# A nanobody against the helix and strand surface of SepF

An aspartate stands out among the small and hydrophobic side chains of one helix in SepF, a cell division protein from Actinomycetes. That helix and a neighbouring strand formed the target site. All structures and binding effects described here were computed, and none was measured.

Target sequence: MGDTDRVVKTLHPQNYQDVYYVGDYYRQGNAVLMDLSGVPGSEATQLVDFAAGLVVARGGEMQRVAPRVFLLSHPEQQS

Starting nanobody: EVQLVESGGGLVQPGGSLTLSCAASGFTFEIYLMAWYRQAPGKKRELVAGILTSGLTFYADSVKGRFTISRDNAKNSVYLQMNSLRAEDTAVYYCAATDPTEIRALGLAYWGQGTLVTVSS

The predicted pose of the binder on its target:
């Protein structure tokens, strides 16, 4: 696993407009633990869709670590 | 069986245009993230453009304003319109697809065989 020394930020978006916070933290180089518990299903789908595009655009990974919790991480940059 | 079949590559002069197409089968196309990547000789494969299930698009900085990705869910197809082509756009272009709930750094889940685009005078 090619983890970096970046900080993991646990975020609890409440609706789709909170994508700005998710995007901002991720683009700063942080890994993001995106917890969608309590988010309505349609907005959760939109958030996952946005997060997927975000990590693909930057070459990162996104994996489901619990039913409604996703880890967004960055590519390994050095050993 | 999942298949992604690219077409539309060829030789083009600088400043010219090409449209790449990718026909998809074997999965529920409309719920997958679709993307184009390219690989020039001696270089790592790089993202060119992607399109989300919502239709929202994103692009590598090197192609913004020149390339446009689109999808047609009725035809299970994704397209890349390439305008104002430059020599550095020469590469094998790959169509790729993945389930948006899991993205691995080693690449998207499914890949086509590639189509060659050569930009030279």
């Amino acid at each position: 696993m090619g983890d970096t020394d970046r900080v993991v930020k646990t975020l609890h978006p409440q609706n789709y407009q909170d994508v700005y916070y998710v995007g901002d933290y991720y683009r700063q180089g942080n890994a993001v633990l995106m917890d969608l518990s309590g988010v309505p299903g349609s907005e959760a789908t939109q958030l996952v869709d946005f997060a997927a595009g975000l990590v693909v655009a930057r070459g990162g990974e996104m994996q489901r670590v619990a039913p409604r919790v996703f880890l967004l991480s960055h590519p390994e940059q050095q050993s | 069986e999942v298949q992604l079949v690219e077409s539309g590559g060829g030789l083009v002069q600088p400043g010219g245009s090409l449209t790449l197409s990718c026909a998809a089968s074997g999965f529920t196309f409309e719920i997958y993230l679709m993307a184009w990547y390219r690989q020039a000789p001696g270089k790592k494969r790089e993202l060119v453009a992607g399109i989300l299930t919502s239709g929202l698009t994103f692009y590598a900085d090197s192609v913004k304003g020149r390339f446009t990705i689109s999808r047609d869910n009725a035809k299970n197809s994704v397209y890349l319109q390439m305008n104002s082509l430059r020599a550095e756009d020469t590469a094998v272009y790959y169509c790729a697809a993945t389930d948006p709930t899991e993205i691995r750094a080693l690449g998207l889940a499914y890949w086509g065989q590639g189509t060659l685009v050569t930009v030279s005078s």

Numbering is sequential along each chain and follows no antibody scheme. Initially, binder L33, L47 and F58 covered the target helix around A52, V56 and A57. CDR2 met target D49, while CDR3 reached the strand at E61 to Q63.

## 1. Positions 53, 103, 106 and 107

The first mutant changed T to R at position 53, I to V at 103, L to H at 106 and G to N at 107. It ranked higher and became the reference, the best design so far, on which new mutants were built.

R53 formed a salt bridge with target D49, replacing hydrogen bonds from binder T53 and S54. The smaller V103 packed less widely but kept its backbone hydrogen bond to target M62, and H106 bonded to the target's G59 backbone. Charge pairing plausibly helped, although no change was isolated.

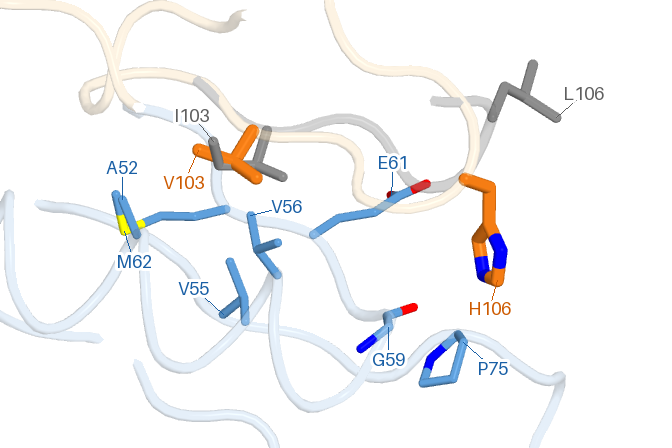
I to V at 103 and L to H at 106 near target V55, G59 and M62, with old side chains gray, new ones orange and target residues blue. Each close-up shows one of several predicted models, with close polar atoms joined by dashes; the description keeps to bonds found in a majority of the models.

## 2. Positions 33, 53 and 106

Changing L to H at position 33, R to F at 53 and H to S at 106 gave a large predicted loss. No reliable binding arrangement emerged. Phenylalanine could not replace the salt bridge to target D49, and polar histidine probably suited target A52 and V56 less than leucine had.

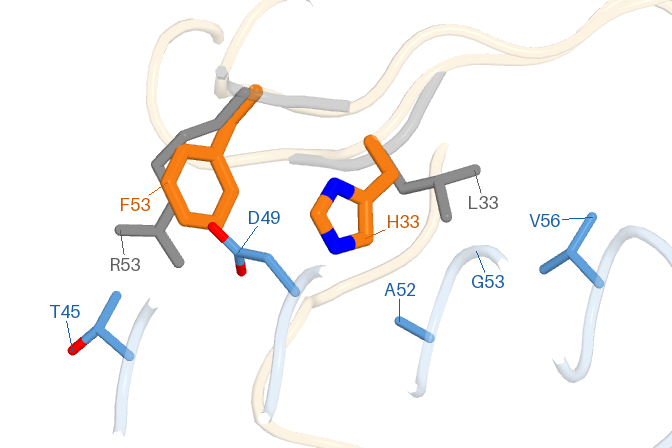
L to H at 33 and R to F at 53, overlaid on the reference pose near target D49, A52 and V56.

## 3. Positions 53, 103 and 106

With R to K at position 53, V to H at 103 and H to Y at 106, the mutant ranked far lower. Its placement was uncertain. Lysine preserved the charge, but histidine may have fitted badly where valine had met target A52 and V55.

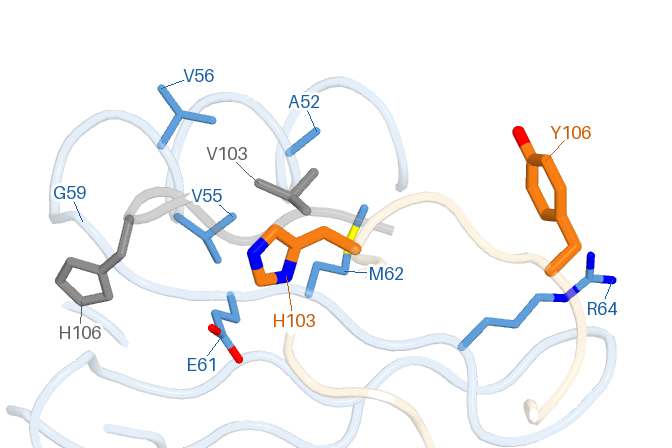
V to H at 103 and H to Y at 106 near target A52, V55 and G59.

## 4. Positions 52, 102, 105 and 106

Together, L to N at position 52, E to I at 102, A to L at 105 and H to Y at 106 were predicted to be highly damaging. The new contacts could not be established. Binder A105 had nestled against target V56, G59 and G60, bonding to the G60 backbone, so leucine may have lacked room.

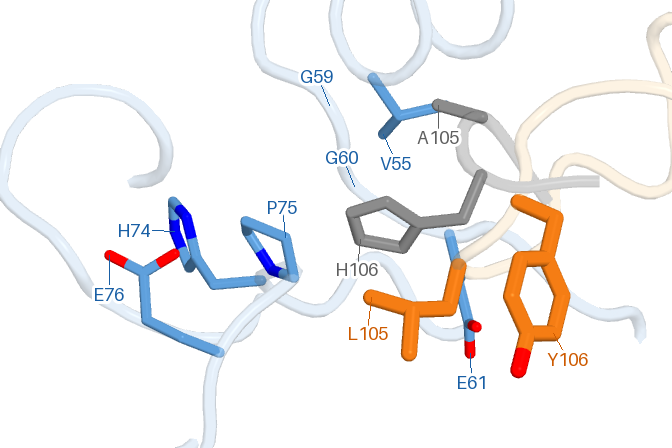
A to L at 105 and H to Y at 106, overlaid on the reference pose near target G59 and G60.

## 5. Positions 101, 104 and 108

Changing T to G at position 101, R to K at 104 and L to Y at 108 made a much poorer predicted binder. K104 lost arginine's salt bridge to target E61, perhaps through its shorter reach. Y108 settled against target V56, but binder L33 and A105 lost that contact. Glycine may also have loosened the loop.

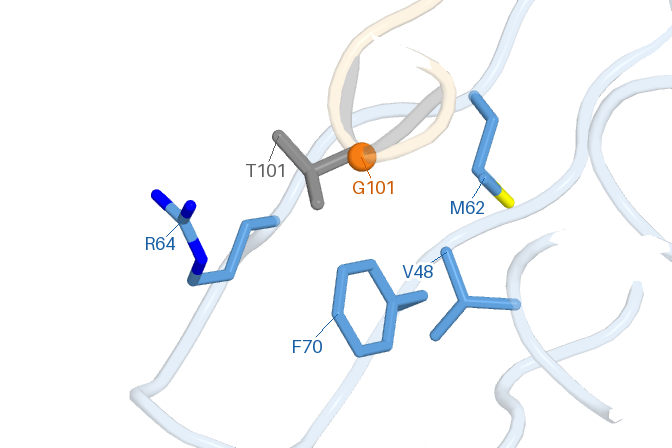
T to G at 101 near target V48, M62, R64 and F70.

## 6. Positions 101 and 103

The pair T to D at position 101 and V to I at 103 ranked lower. Yet D101 gained a salt bridge to target R64, and I103 added packing against V56 and M62. These contacts did not explain the loss.

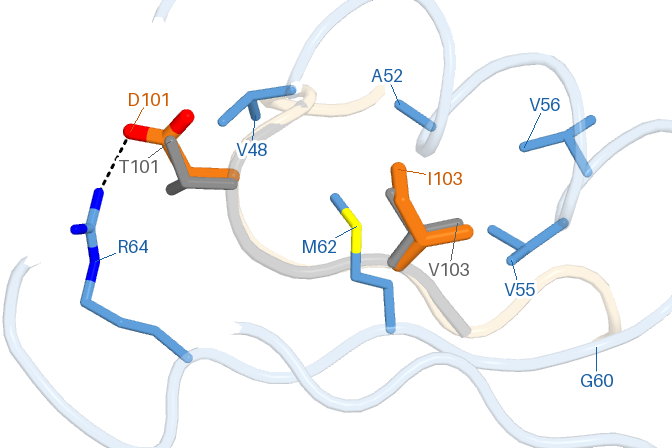
T to D at 101 and V to I at 103 near target V56, M62 and R64.

## 7. Positions 58, 101, 104 and 106

Combining F to H at position 58, T to F at 101, R to E at 104 and H to F at 106 was predicted to be strongly deleterious. No dependable complex was modelled. E104 may have repelled target E61, and histidine was a less hydrophobic cover for target G53, V56 and A57.

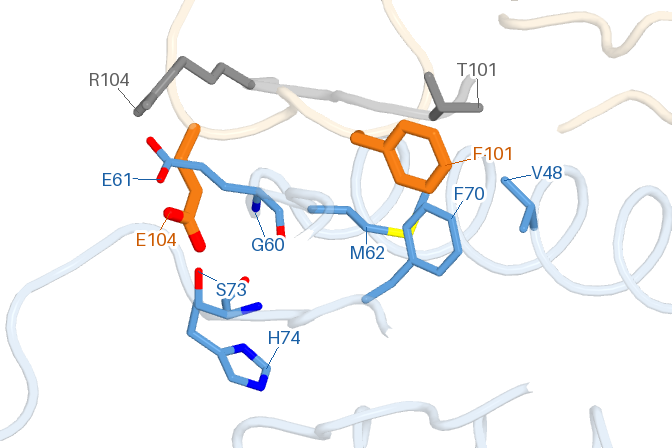
T to F at 101 and R to E at 104, overlaid on the reference pose near target E61, M62 and F70.

## 8. Positions 58, 100 and 103

The mutant with F to R at position 58, P to A at 100 and V to L at 103 ranked far lower. Its orientation was unresolved. Possible causes included a charge on the target's nonpolar helix face and the loss of proline's stiffness in CDR3.

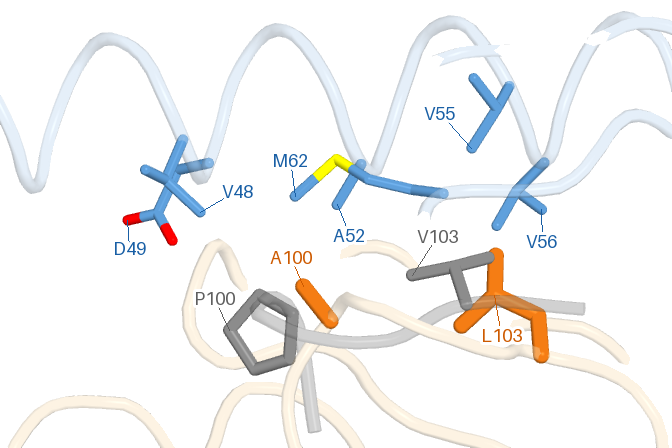
P to A at 100 and V to L at 103 near target D49, A52 and V55.

## 9. Positions 103, 106 and 108

Changing V to I at position 103, H to N at 106 and L to V at 108 brought a large predicted loss. The binder could not be placed reliably. Its hydrogen bond from H106 to target G59 may have mattered, but the old contacts hardly explained so large an effect.

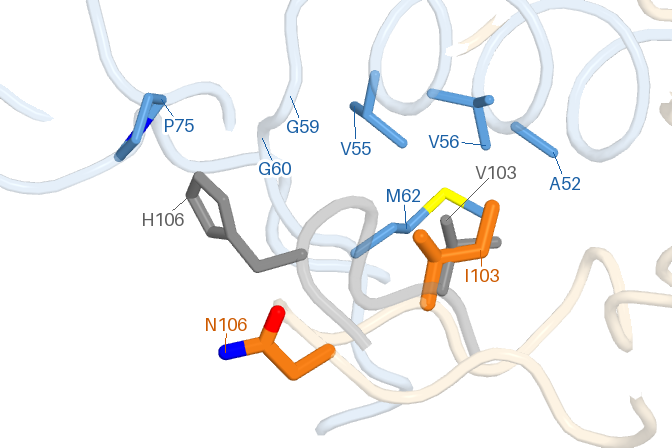
V to I at 103 and H to N at 106 near target V55, G59 and M62.

## 10. Positions 101, 103 and 106

With T to G at position 101, V to I at 103 and H to D at 106, the mutant was a much poorer predicted binder. I103 again packed more widely, but D106 lost the bond to target G59. Binder A105 shifted from target V56 and G59 to E61, where R104 no longer packed. An acid so near target E61 may have disturbed the loop.

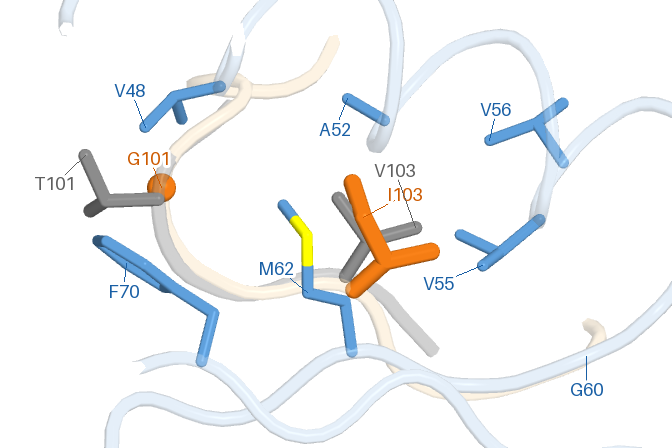
T to G at 101 and V to I at 103 near target V48, V56 and M62.

## 11. Positions 57 and 102

Changing T to A at position 57 and E to R at 102 gave a predicted gain, and both entered the reference. Position 57 made no lasting target contact before or after, and R102 only grazed target M62, much as glutamate had. The contacts offered no explanation, though added positive charge may have suited a site bearing D49 and E61.

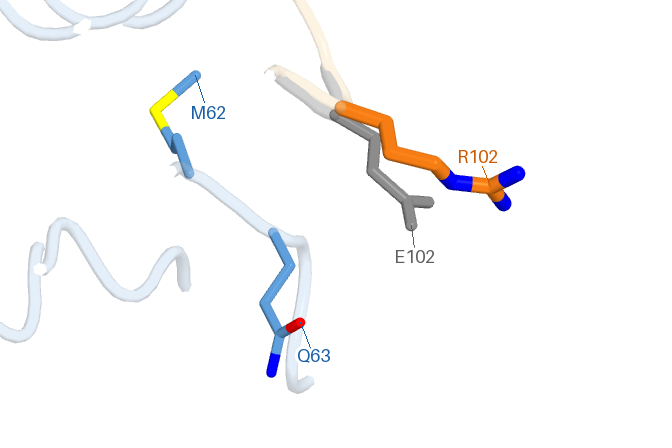
E to R at 102 near target M62 and Q63.

## 12. Positions 56, 99, 106 and 109

The combination of L to G at position 56, D to T at 99, H to N at 106 and A to S at 109 was predicted to be deleterious. In the new reference, H106 rested against target E61, whereas N106 merely brushed G59. That lost packing was a possible cause, since the other positions made no consistent target contact.

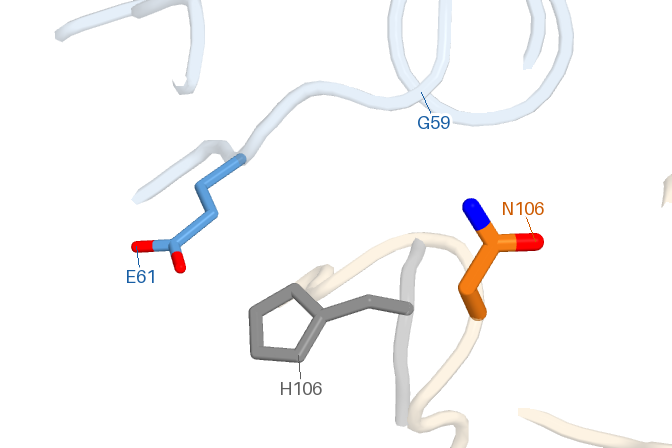
H to N at 106 near target G59 and E61.

## 13. Positions 103 and 105

Changing V to T at position 103 and A to F at 105 was predicted to be severely damaging. No trustworthy pose resulted. Threonine would have brought a hydroxyl to nonpolar target A52 and V55, while phenylalanine probably crowded the target's glycine loop.

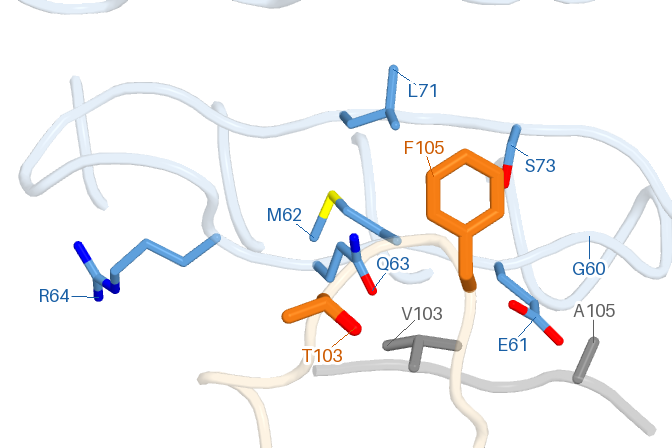
V to T at 103 and A to F at 105, overlaid on the reference pose near target G60, E61 and M62.

## 14. Positions 53 and 100

With R to H at position 53 and P to R at 100, the mutant ranked far lower. H53 lost the salt bridge to target D49, which R100 scarcely reached. Binder Y32 and S54 hydrogen-bonded to D49 instead, while L33 and F58 lost helix contacts, suggesting a shift to a less favorable fit.

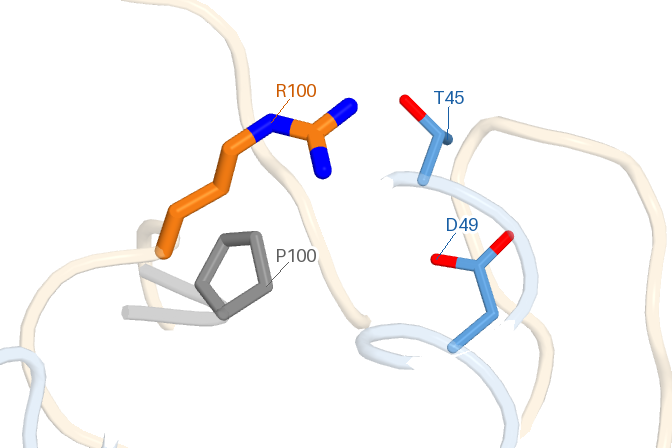
P to R at 100 near target T45 and D49, with the reference binder overlaid on the mutant's pose.

## 15. Positions 53, 103, 104 and 105

Changing R to Y at position 53, V to A at 103, R to T at 104 and A to W at 105 produced a large predicted loss. The bound geometry was doubtful. Target D49 and E61 both lost their positive partners, and tryptophan was probably too bulky for alanine's place.

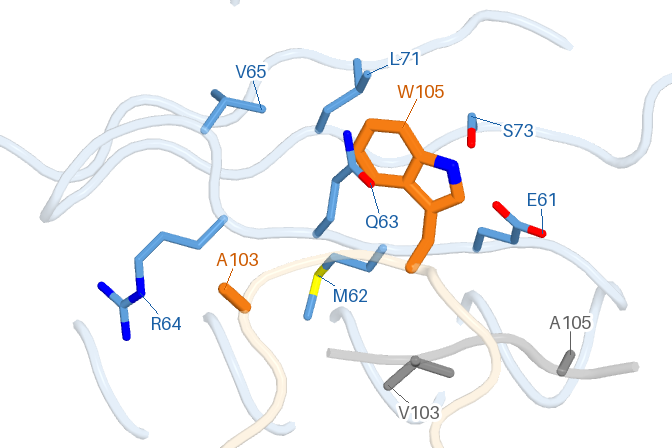
V to A at 103 and A to W at 105, overlaid on the reference pose near target E61, M62 and Q63.

## 16. Positions 54, 99 and 109

Together, S to N at position 54, D to T at 99 and A to D at 109 were predicted to be beneficial and were kept. None of these positions touched the target consistently, before or after, so the contacts left the gain unexplained. An indirect effect on loop shape was possible.

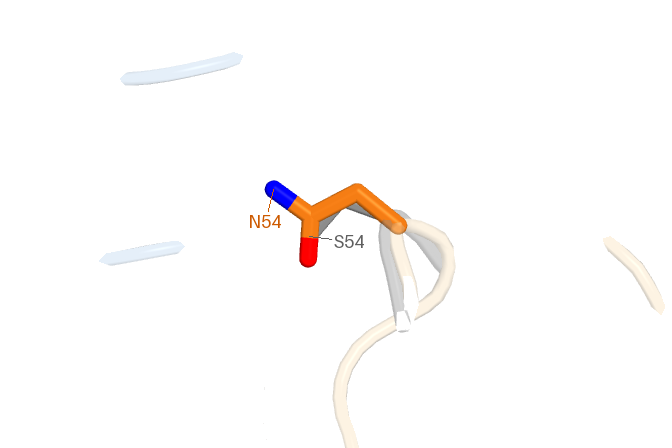
S to N at 54, with no target residue close enough to show.

## What the predictions favored

Mutant 16 was the best overall, carrying the changes from mutants 1, 11 and 16. It ranked far higher than the start, and its interface was predicted with moderate confidence.

Final nanobody: EVQLVESGGGLVQPGGSLTLSCAASGFTFEIYLMAWYRQAPGKKRELVAGILRNGLAFYADSVKGRFTISRDNAKNSVYLQMNSLRAEDTAVYYCAATTPTRVRAHNLDYWGQGTLVTVSS

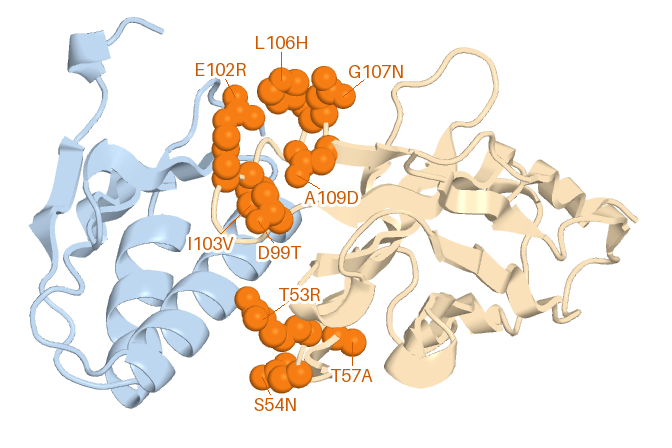
The final complex, with the target pale blue, the binder pale orange and side chains that differ from the start as orange spheres.

The predictions favored hydrophobic binder residues L33, L47 and F58 over the target helix, with R53 pairing with target D49 and L52 and P100 packing beside it. In CDR3, they favored a compact nonpolar V103 and a small A105, whose backbones bonded to target M62 and G60 respectively. They also favored R104 beside target E61 and keeping H106.

The changes to avoid appeared to be polar groups on the hydrophobic helix face, bulk at binder position 105, acids near target E61 and removal of the positive charge at binder position 53. Because every mutant combined several changes, these preferences remained inferences.